# Tuning a minibinder against outer membrane protein W

The target is outer membrane protein W from Vibrio cholerae serotype O1.

Target sequence: HQEGDFIVRAGIASVVPNDSSDKVLNTQSELAVNSNTQLGLTLGYMFTDNISFEVLAATPFSHKISTSGGELGSLGDIGETKHLPPTFMVQYYFGEANSTFRPYVGAGLNYTTFFDESFNGTGTNAGLSDLKLDDSWGLAANVGFDYMLNDSWFLNASVWYANIETTATYKAGADAKSTDVEINPWVFMIAGGYKF

Starting binder sequence: GLEILKKILEISLKGTKIAKKKLEKILEEAEKTDPEEAEFLEILIEIVEIMIELLEFQIEIVEEKIKA

Predicted starting complex, target first:
């Protein structure tokens, strides 16, 4: 990768939450968020042989929301949400422009929007309705590497961490409720790439 | 804020469209010289089109939030 190159990666991105929340409904139970895997896409541009800007996009992630622990933990899945987490990174590549192995580290910003929030039948039977999750923005970091197969095509693997925090708002019966949720996921990506 | 995010997304979209045009030129040459490479490049261009669609969708969501 040299100054002026575009870099495109496409592959599998797996979001694995490191989640926690406030206790809910005067119980010892928390909200939990499961993992999901989607198509991951990055576009990068090399400002120098070593410094790039990168945008991560993915097809919408879909996560189940459940109750965990405490008095309500036996309910299991109570709802779901989707999100888009565009992430904007500055990355430093080690090695030379023509190196076969190009490990990198990066730091940047994540913005996550949630949509299609809903409770399922279990959640609605428990009296829950009107689920919404607030937008999130936070810091992101990654490490990864590109391994050149030839002058243009390469394999990529990366690990990302993003600070994603939201507030879930909903109704329990007639009562408005609000629960702070930390998602703070690890993201694992394996991809093929092309530089041009 | 949201206005800055929209601008970053629009710049990213514009950059992705420029990248797509460059790939299309590379595909034209590969079609003449390396048909197997051309097949991979066609798939790659379709994937870049998905990225354009995702960025456009994200911009729409941000625009609705600005209006709210």
């Amino acid at each position: 990768h040299q100054e002026g190159d575009f870099i495109v990666r496409a592959g599998i991105a797996s979001v694995v939450p490191n989640d926690s929340s406030d206790k809910v409904l005067n119980t010892q139970s928390e909200l939990a968020v499961n993992s999901n895997t989607q198509l991951g896409l990055t576009l990068g541009y090399m400002f120098t042989d070593n410094i790039s800007f990168e945008v991560l996009a993915a097809t919408p992630f879909s996560h189940k929301i459940s109750t965990s622990g405490g008095e309500l933990g036996s309910l299991g899945d109570i709802g779901e949400t989707k999100h888009l987490p565009p992430t904007f990174m500055v990355q430093y590549y080690f090695g030379e422009a023509n190196s076969t192995f190009r490990p990198y580290v990066g730091a940047g910003l994540n913005y996550t929007t949630f949509f299609d929030e809903s409770f399922n039948g279990t959640g609605t039977n428990a009296g829950l309705s009107d689920l919404k999750l607030d937008d999130s923005w936070g810091l992101a970091a990654n490490v990864g590497f590109d391994y050149m197969l030839n002058d243009s095509w390469f394999l990529n693997a990366s690990v990302w961490y993003a600070n994603i925090e939201t507030t879930a708002t909903y109704k329990a019966g007639a009562d408005a409720k609000s629960t702070d949720v930390e998602i703070n996921p690890w993201v694992f990506m394996i991809a093929g790439g092309y530089k041009f | 804020g949201l206005e800055i995010l929209k601008k970053i997304l629009e710049i990213s979209l514009k950059g992705t469209k420029i990248a797509k045009k460059k790939l299309e030129k590379i595909l034209e040459e590969a079609e003449k010289t390396d048909p197997e490479e051309a097949e991979f490049l066609e798939i790659l261009i379709e994937i870049v089109e998905i990225m354009i669609e995702l960025l456009e969708f994200q911009i729409e969501i941000v625009e609705e939030k600005i209006k709210a």

All structures and binding outcomes here are computed predictions, not measurements.

## Along the two helices

Q: Round 1 tries K22R in helix 1, where the lysine touches target F6 and F196 and hydrogen-bonds to the latter's backbone. Is the target predicted to be held more firmly?

A: No, about as firmly, so the starting design stays. Arginine keeps those contacts and adds a hydrogen bond to the backbone of target G4, apparently for little gain.

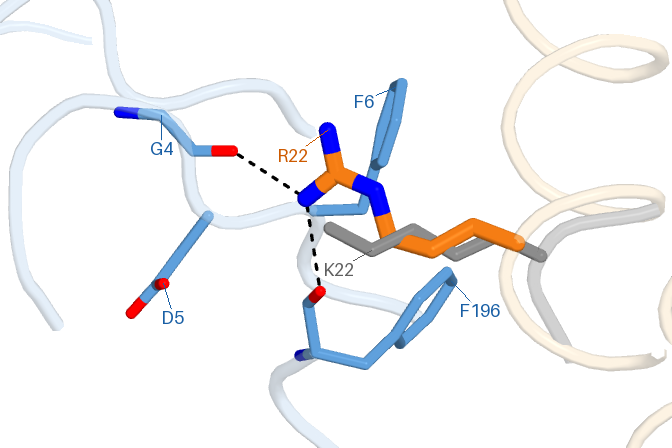
K22R near target G4, F6 and F196, with the old side chain gray, the new one orange and target residues blue. These views use one predicted model apiece and draw its polar contacts as dashes; only those that persist from model to model count as bonds in the text.

Q: Round 2 makes Q58R in helix 2, where the glutamine rests against target L84 and P86. What does this do to predicted binding?

A: It becomes far weaker, and the edit is dropped. Arginine also reaches target A57 and bonds to the backbone of target A58, but placing a charge among nonpolar residues probably costs more than this returns.

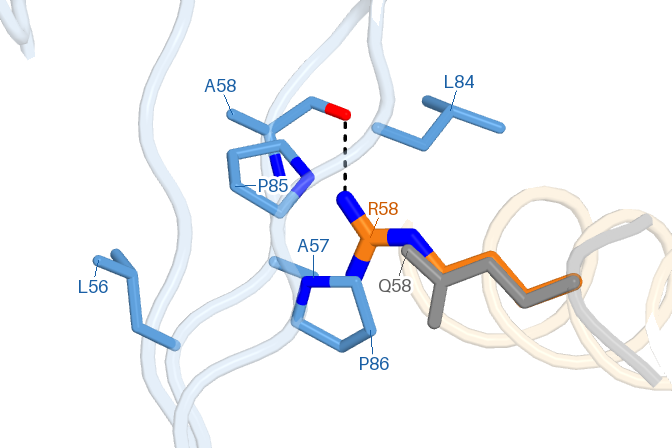
Q58R beside target A57, A58, L84 and P86.

Q: Binder V48, in helix 2, touches target V8. How would round 3's V48F change the modelled interaction?

A: It would weaken it, so valine stays. The ring adds target L43 and F196, while binder M51 loses target T42. Phenylalanine may be bulky enough to disturb nearby packing.

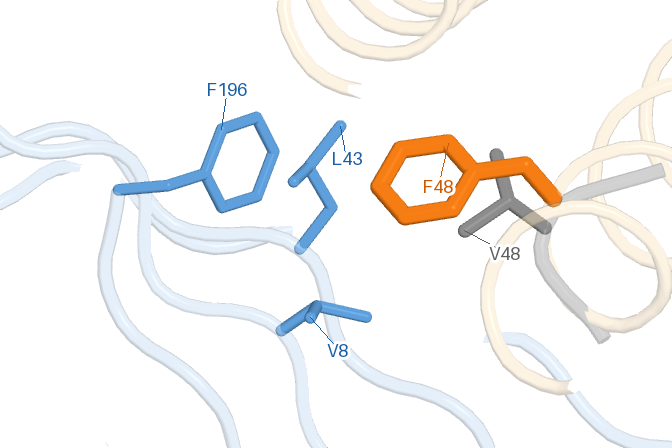
V48F among target V8, L43 and F196.

Q: Binder L5, in helix 1, lies against target F88 and Y111. True or false: round 4's L5A weakens predicted binding.

A: False, it strengthens it, giving a new best design so far. Alanine touches target Y111 and W137, and binder L9 and V62 gain target P86 and Y111, respectively. A small side chain may let the helices settle more snugly.

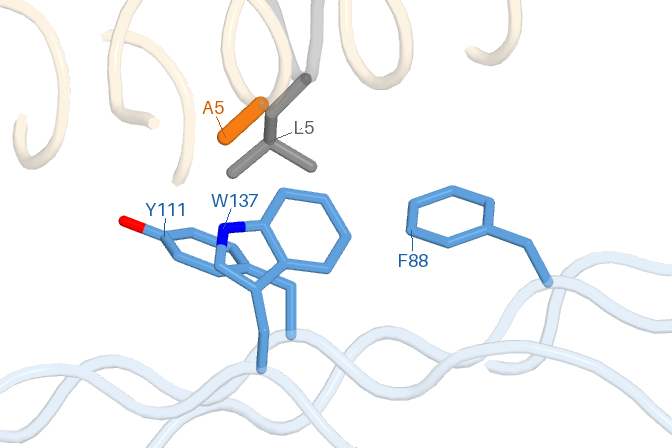
L5A with target F88, Y111 and W137.

## Aromatic patches and the strands between them

Q: Round 5 tries E37F in helix 2, replacing a glutamate that touches and hydrogen-bonds to target W153. Is the predicted hold firmer than in the best design so far?

A: No, slightly less firm, so glutamate stays. Phenylalanine only grazes target Y194, and losing the interaction with target W153 may explain the dip.

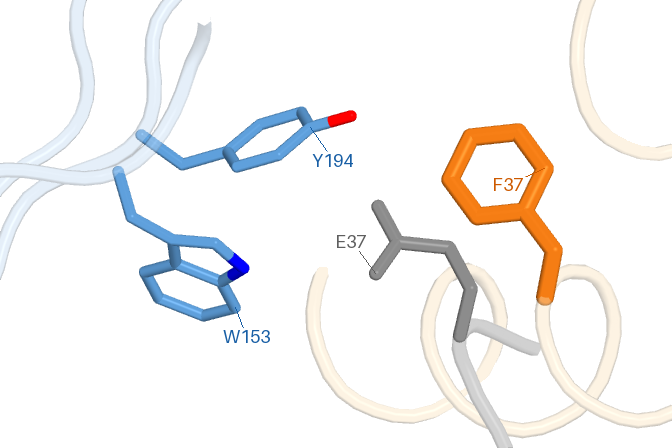
E37F near target W153 and Y194.

Q: Round 6 makes F40L+V48H in helix 2, where the old residues touch target W153 and V8, respectively. What follows for predicted binding?

A: It is essentially unchanged, and neither edit is kept. Leucine still meets target W153, while histidine reaches target V8, L43 and F196, as phenylalanine did. Its smaller ring may fit more easily, or the edits may offset each other.

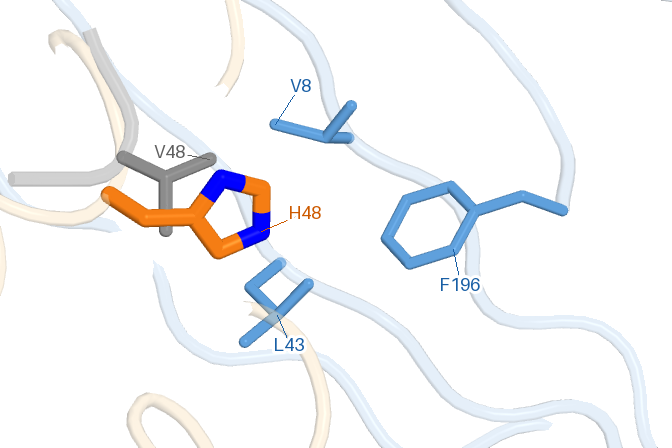
V48H among target V8, L43 and F196.

Q: Binder G15, in helix 1, skims target F6 and L43, while binder F57, in helix 2, rests on target L84 and F115. How would round 7's G15L+F57I change the modelled interaction?

A: It likely wouldn't, and the pair is set aside. Leucine fits against target F6, L43 and F53, but isoleucine only brushes target L84. A gain on one helix may cancel a loss on the other.

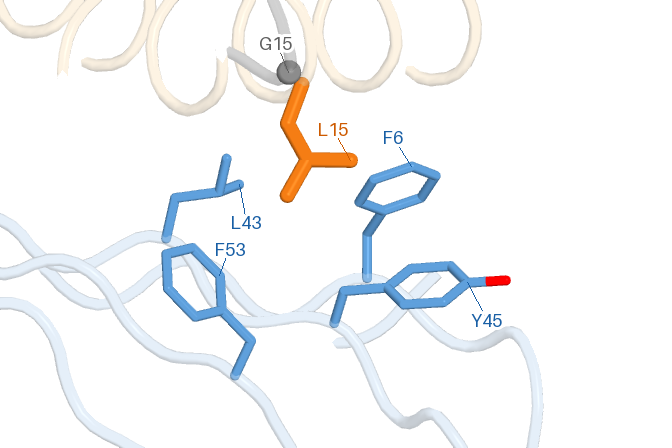
G15L beside target F6, L43 and F53.

Q: In helix 1, A5 touches target Y111 and W137, and binder L9 touches target P86 and F88. True or false: round 8's A5M+L9M weakens predicted binding.

A: True, so both are discarded. Each methionine contacts target F88 and Y111, and these positions give up target W137 and P86. Renewed bulk at position 5 is a plausible cause, though L9M may contribute.

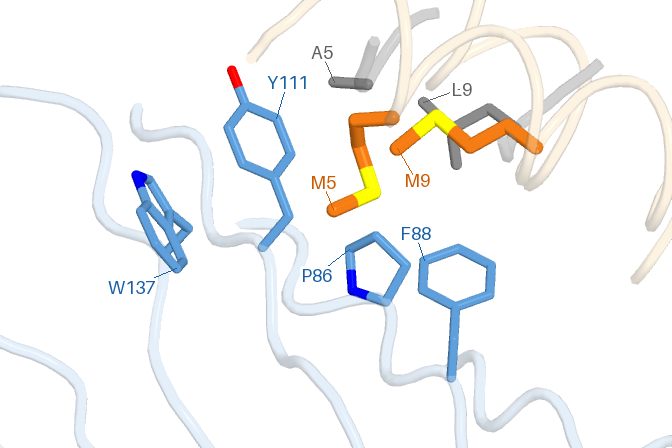
A5M+L9M with target P86, F88, Y111 and W137.

Q: Round 9 tries I8F+I47V. In helix 1, I8 touches target F88; in helix 2, I47 touches target A10 and L41. Is the target predicted to be bound more firmly?

A: Yes, more firmly, and both edits join L5A in the best design so far. Phenylalanine spans target F88 and W137, while valine keeps isoleucine's partners. Packing among aromatic rings could explain the gain, but neither edit is tested alone.

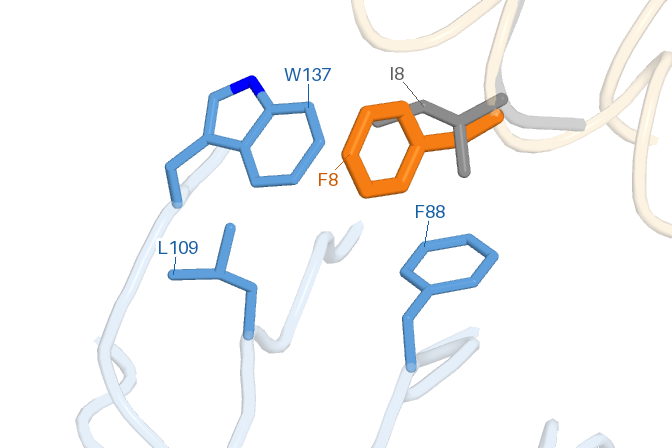
I8F near target F88, L109 and W137.

## Contacts on helix 1

Q: Round 10 applies K22R to this updated design, whose lysine still touches target F6 and F196 and bonds to the latter's backbone. What is the consequence for predicted binding?

A: Practically none, so lysine stays. Arginine again adds a bond to the backbone of target G4, suggesting that either long, positive side chain serves here.

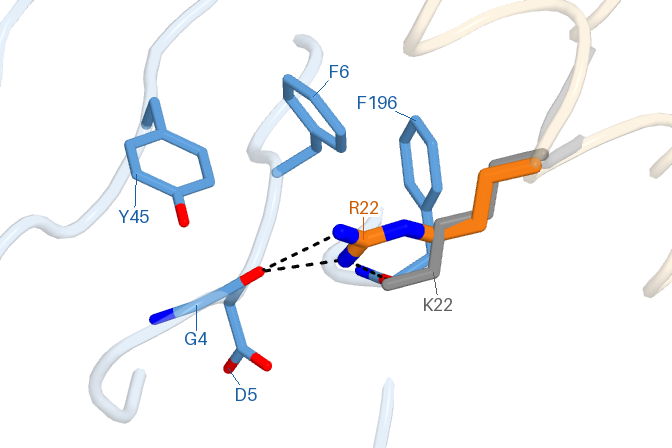
K22R beside target G4, F6 and F196.

Q: Binder A5 sits against target Y111 and W137. How would round 11's A5L change the modelled interaction?

A: It would weaken it, so alanine remains. Leucine touches target F88 and Y111, and neither it nor binder F8 reaches target W137. Together with rounds 4 and 8, this suggests that position 5 has little room to spare.

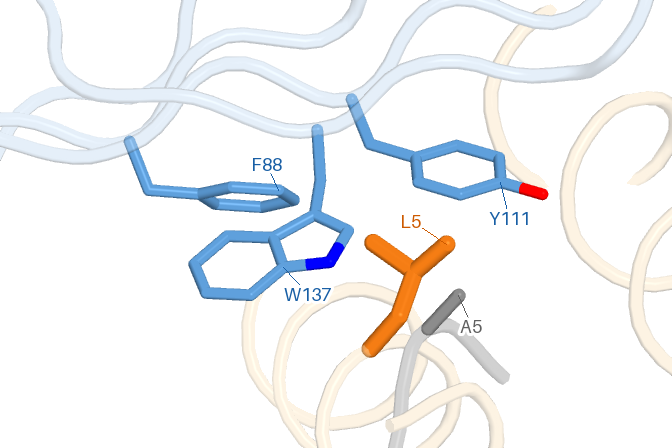
A5L with target F88, Y111 and W137.

## The middle of the interface and its edges

Q: In helix 2, E37 hydrogen-bonds to target W153, and binder I50 lies on target L39 and L41. True or false: round 12's E37L+I50Y weakens predicted binding.

A: True, and the pair is rejected. Leucine scarcely reaches target Y194, while tyrosine keeps target L39 but trades L41 for T59. The lost hydrogen bond, the bulkier ring or both could be responsible.

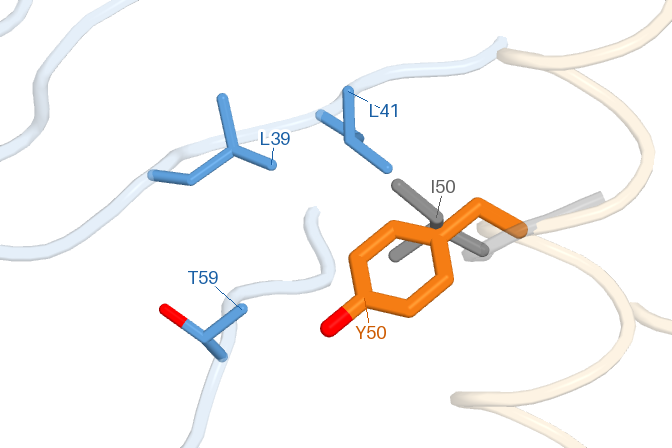
I50Y near target L39, L41 and T59.

Q: Round 13 makes M51A in helix 2, where methionine nestles among target L41, T42, L43, V55 and A57. Does the predicted hold become firmer?

A: No, less firm, so methionine stays. Alanine makes no lasting contact with the target. A long, flexible, nonpolar side chain probably fills this stretch across the strands as a methyl group cannot.

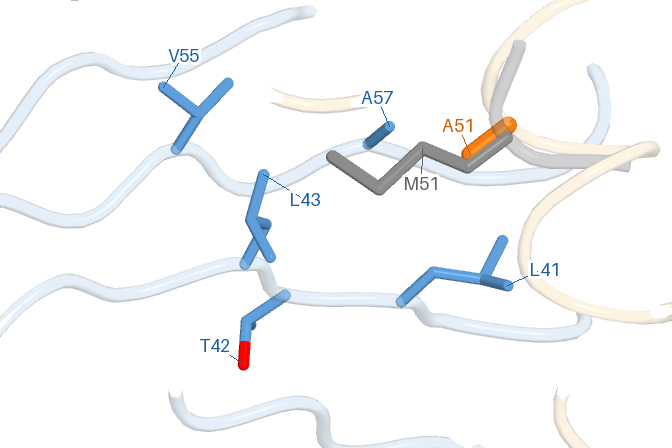
M51A among target L41, T42, L43, V55 and A57.

Q: Round 14 tries G1V at the binder's N-terminal tip, where glycine lightly brushes target W137. What happens to predicted binding?

A: It becomes far weaker, and glycine is retained. Valine rests on target W137, while binder I18 loses target F6. These contacts do not explain so large a drop.

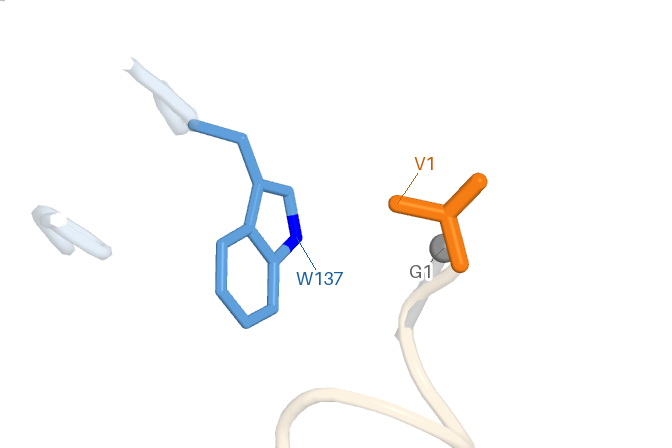
G1V beside target W137.

Q: In helix 1, S12 touches target V55; in helix 2, K65 forms a salt bridge with target D135. How would round 15's S12Y+K65H change the modelled interaction?

A: It would weaken it, so neither edit is kept. Tyrosine contacts target L43, F53, V55 and F88, bonding to the backbones of L43 and V55, while histidine merely skims target T113 and F114. Losing the salt bridge may outweigh these additions, or tyrosine may crowd the interface.

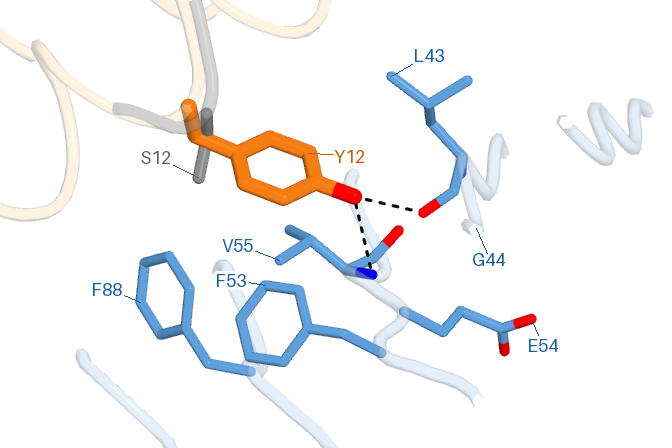
S12Y among target L43, F53, V55 and F88.

Q: Binder F8 touches target F88 and W137, and binder F57 touches target L84 and F115. True or false: round 16's F8S+F57W weakens predicted binding.

A: True, though only slightly, and both phenylalanines stay. Serine keeps only target F88, and tryptophan exchanges target L84 for P60. Reduced aromatic packing at position 8 would fit round 9, but the two effects cannot be separated.

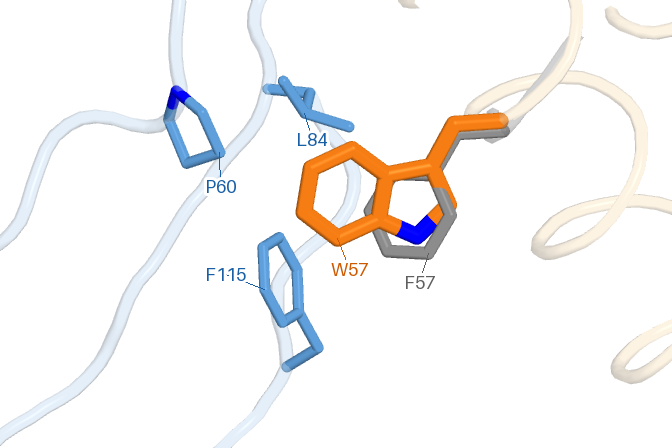
F57W near target P60, L84 and F115.

Q: Round 17 makes L55F in helix 2, where leucine has no consistent contact with the target. Is the predicted hold firmer than in the best design so far?

A: Yes, slightly firmer, and the edit is kept. The ring reaches target V55 and A57, likely covering nonpolar surface that leucine misses. Binder S12 and M51 both lose target V55, which may limit the gain.

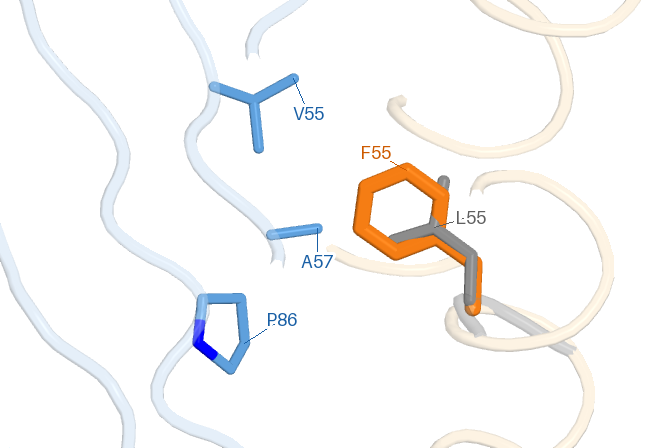
L55F beside target V55, A57 and P86.

## The whole interface

The best design overall carries L5A+I8F+I47V+L55F. It is predicted to bind far better than the start, with a confidently modelled interface.

Final sequence: GLEIAKKFLEISLKGTKIAKKKLEKILEEAEKTDPEEAEFLEILIEVVEIMIELFEFQIEIVEEKIKA

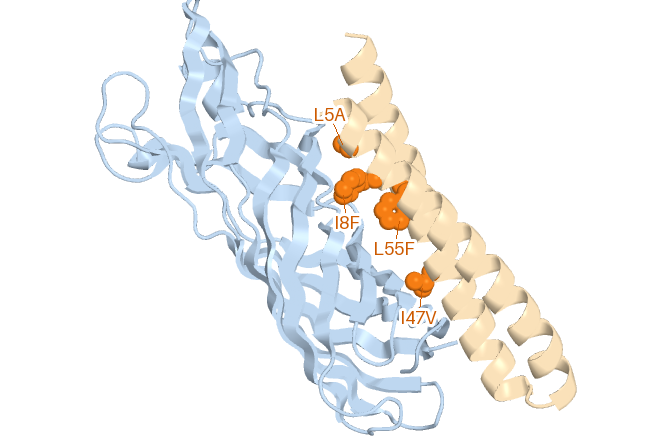
The final complex, with the target pale blue, the binder pale orange and side chains that differ from the start as orange spheres.

The predictions favor a broad, mostly nonpolar binder face. At its center, a long side chain like binder M51 spans the target's strands, flanked by binder L44, V47, V48, I50 and L54 and helped slightly by a ring at position 55. Near target F88, Y111 and W137, they favor glycine at binder position 1, alanine at 5 and, on the evidence of paired edits, phenylalanine at 8.

Among the binder's polar positions, they favor neutral glutamine at 58 and accept lysine or arginine at 22. More tentatively, they favor lysine at 65, opposite target D135, and glutamate at 37, although its contact with target W153 is absent from the final model.

The edits to avoid most are Q58R and G1V, followed by enlarging position 5, placing phenylalanine at 48 and trimming 51 to alanine. Added contacts alone do not ensure stronger predicted binding, since a side chain's size and charge also have to suit its surroundings.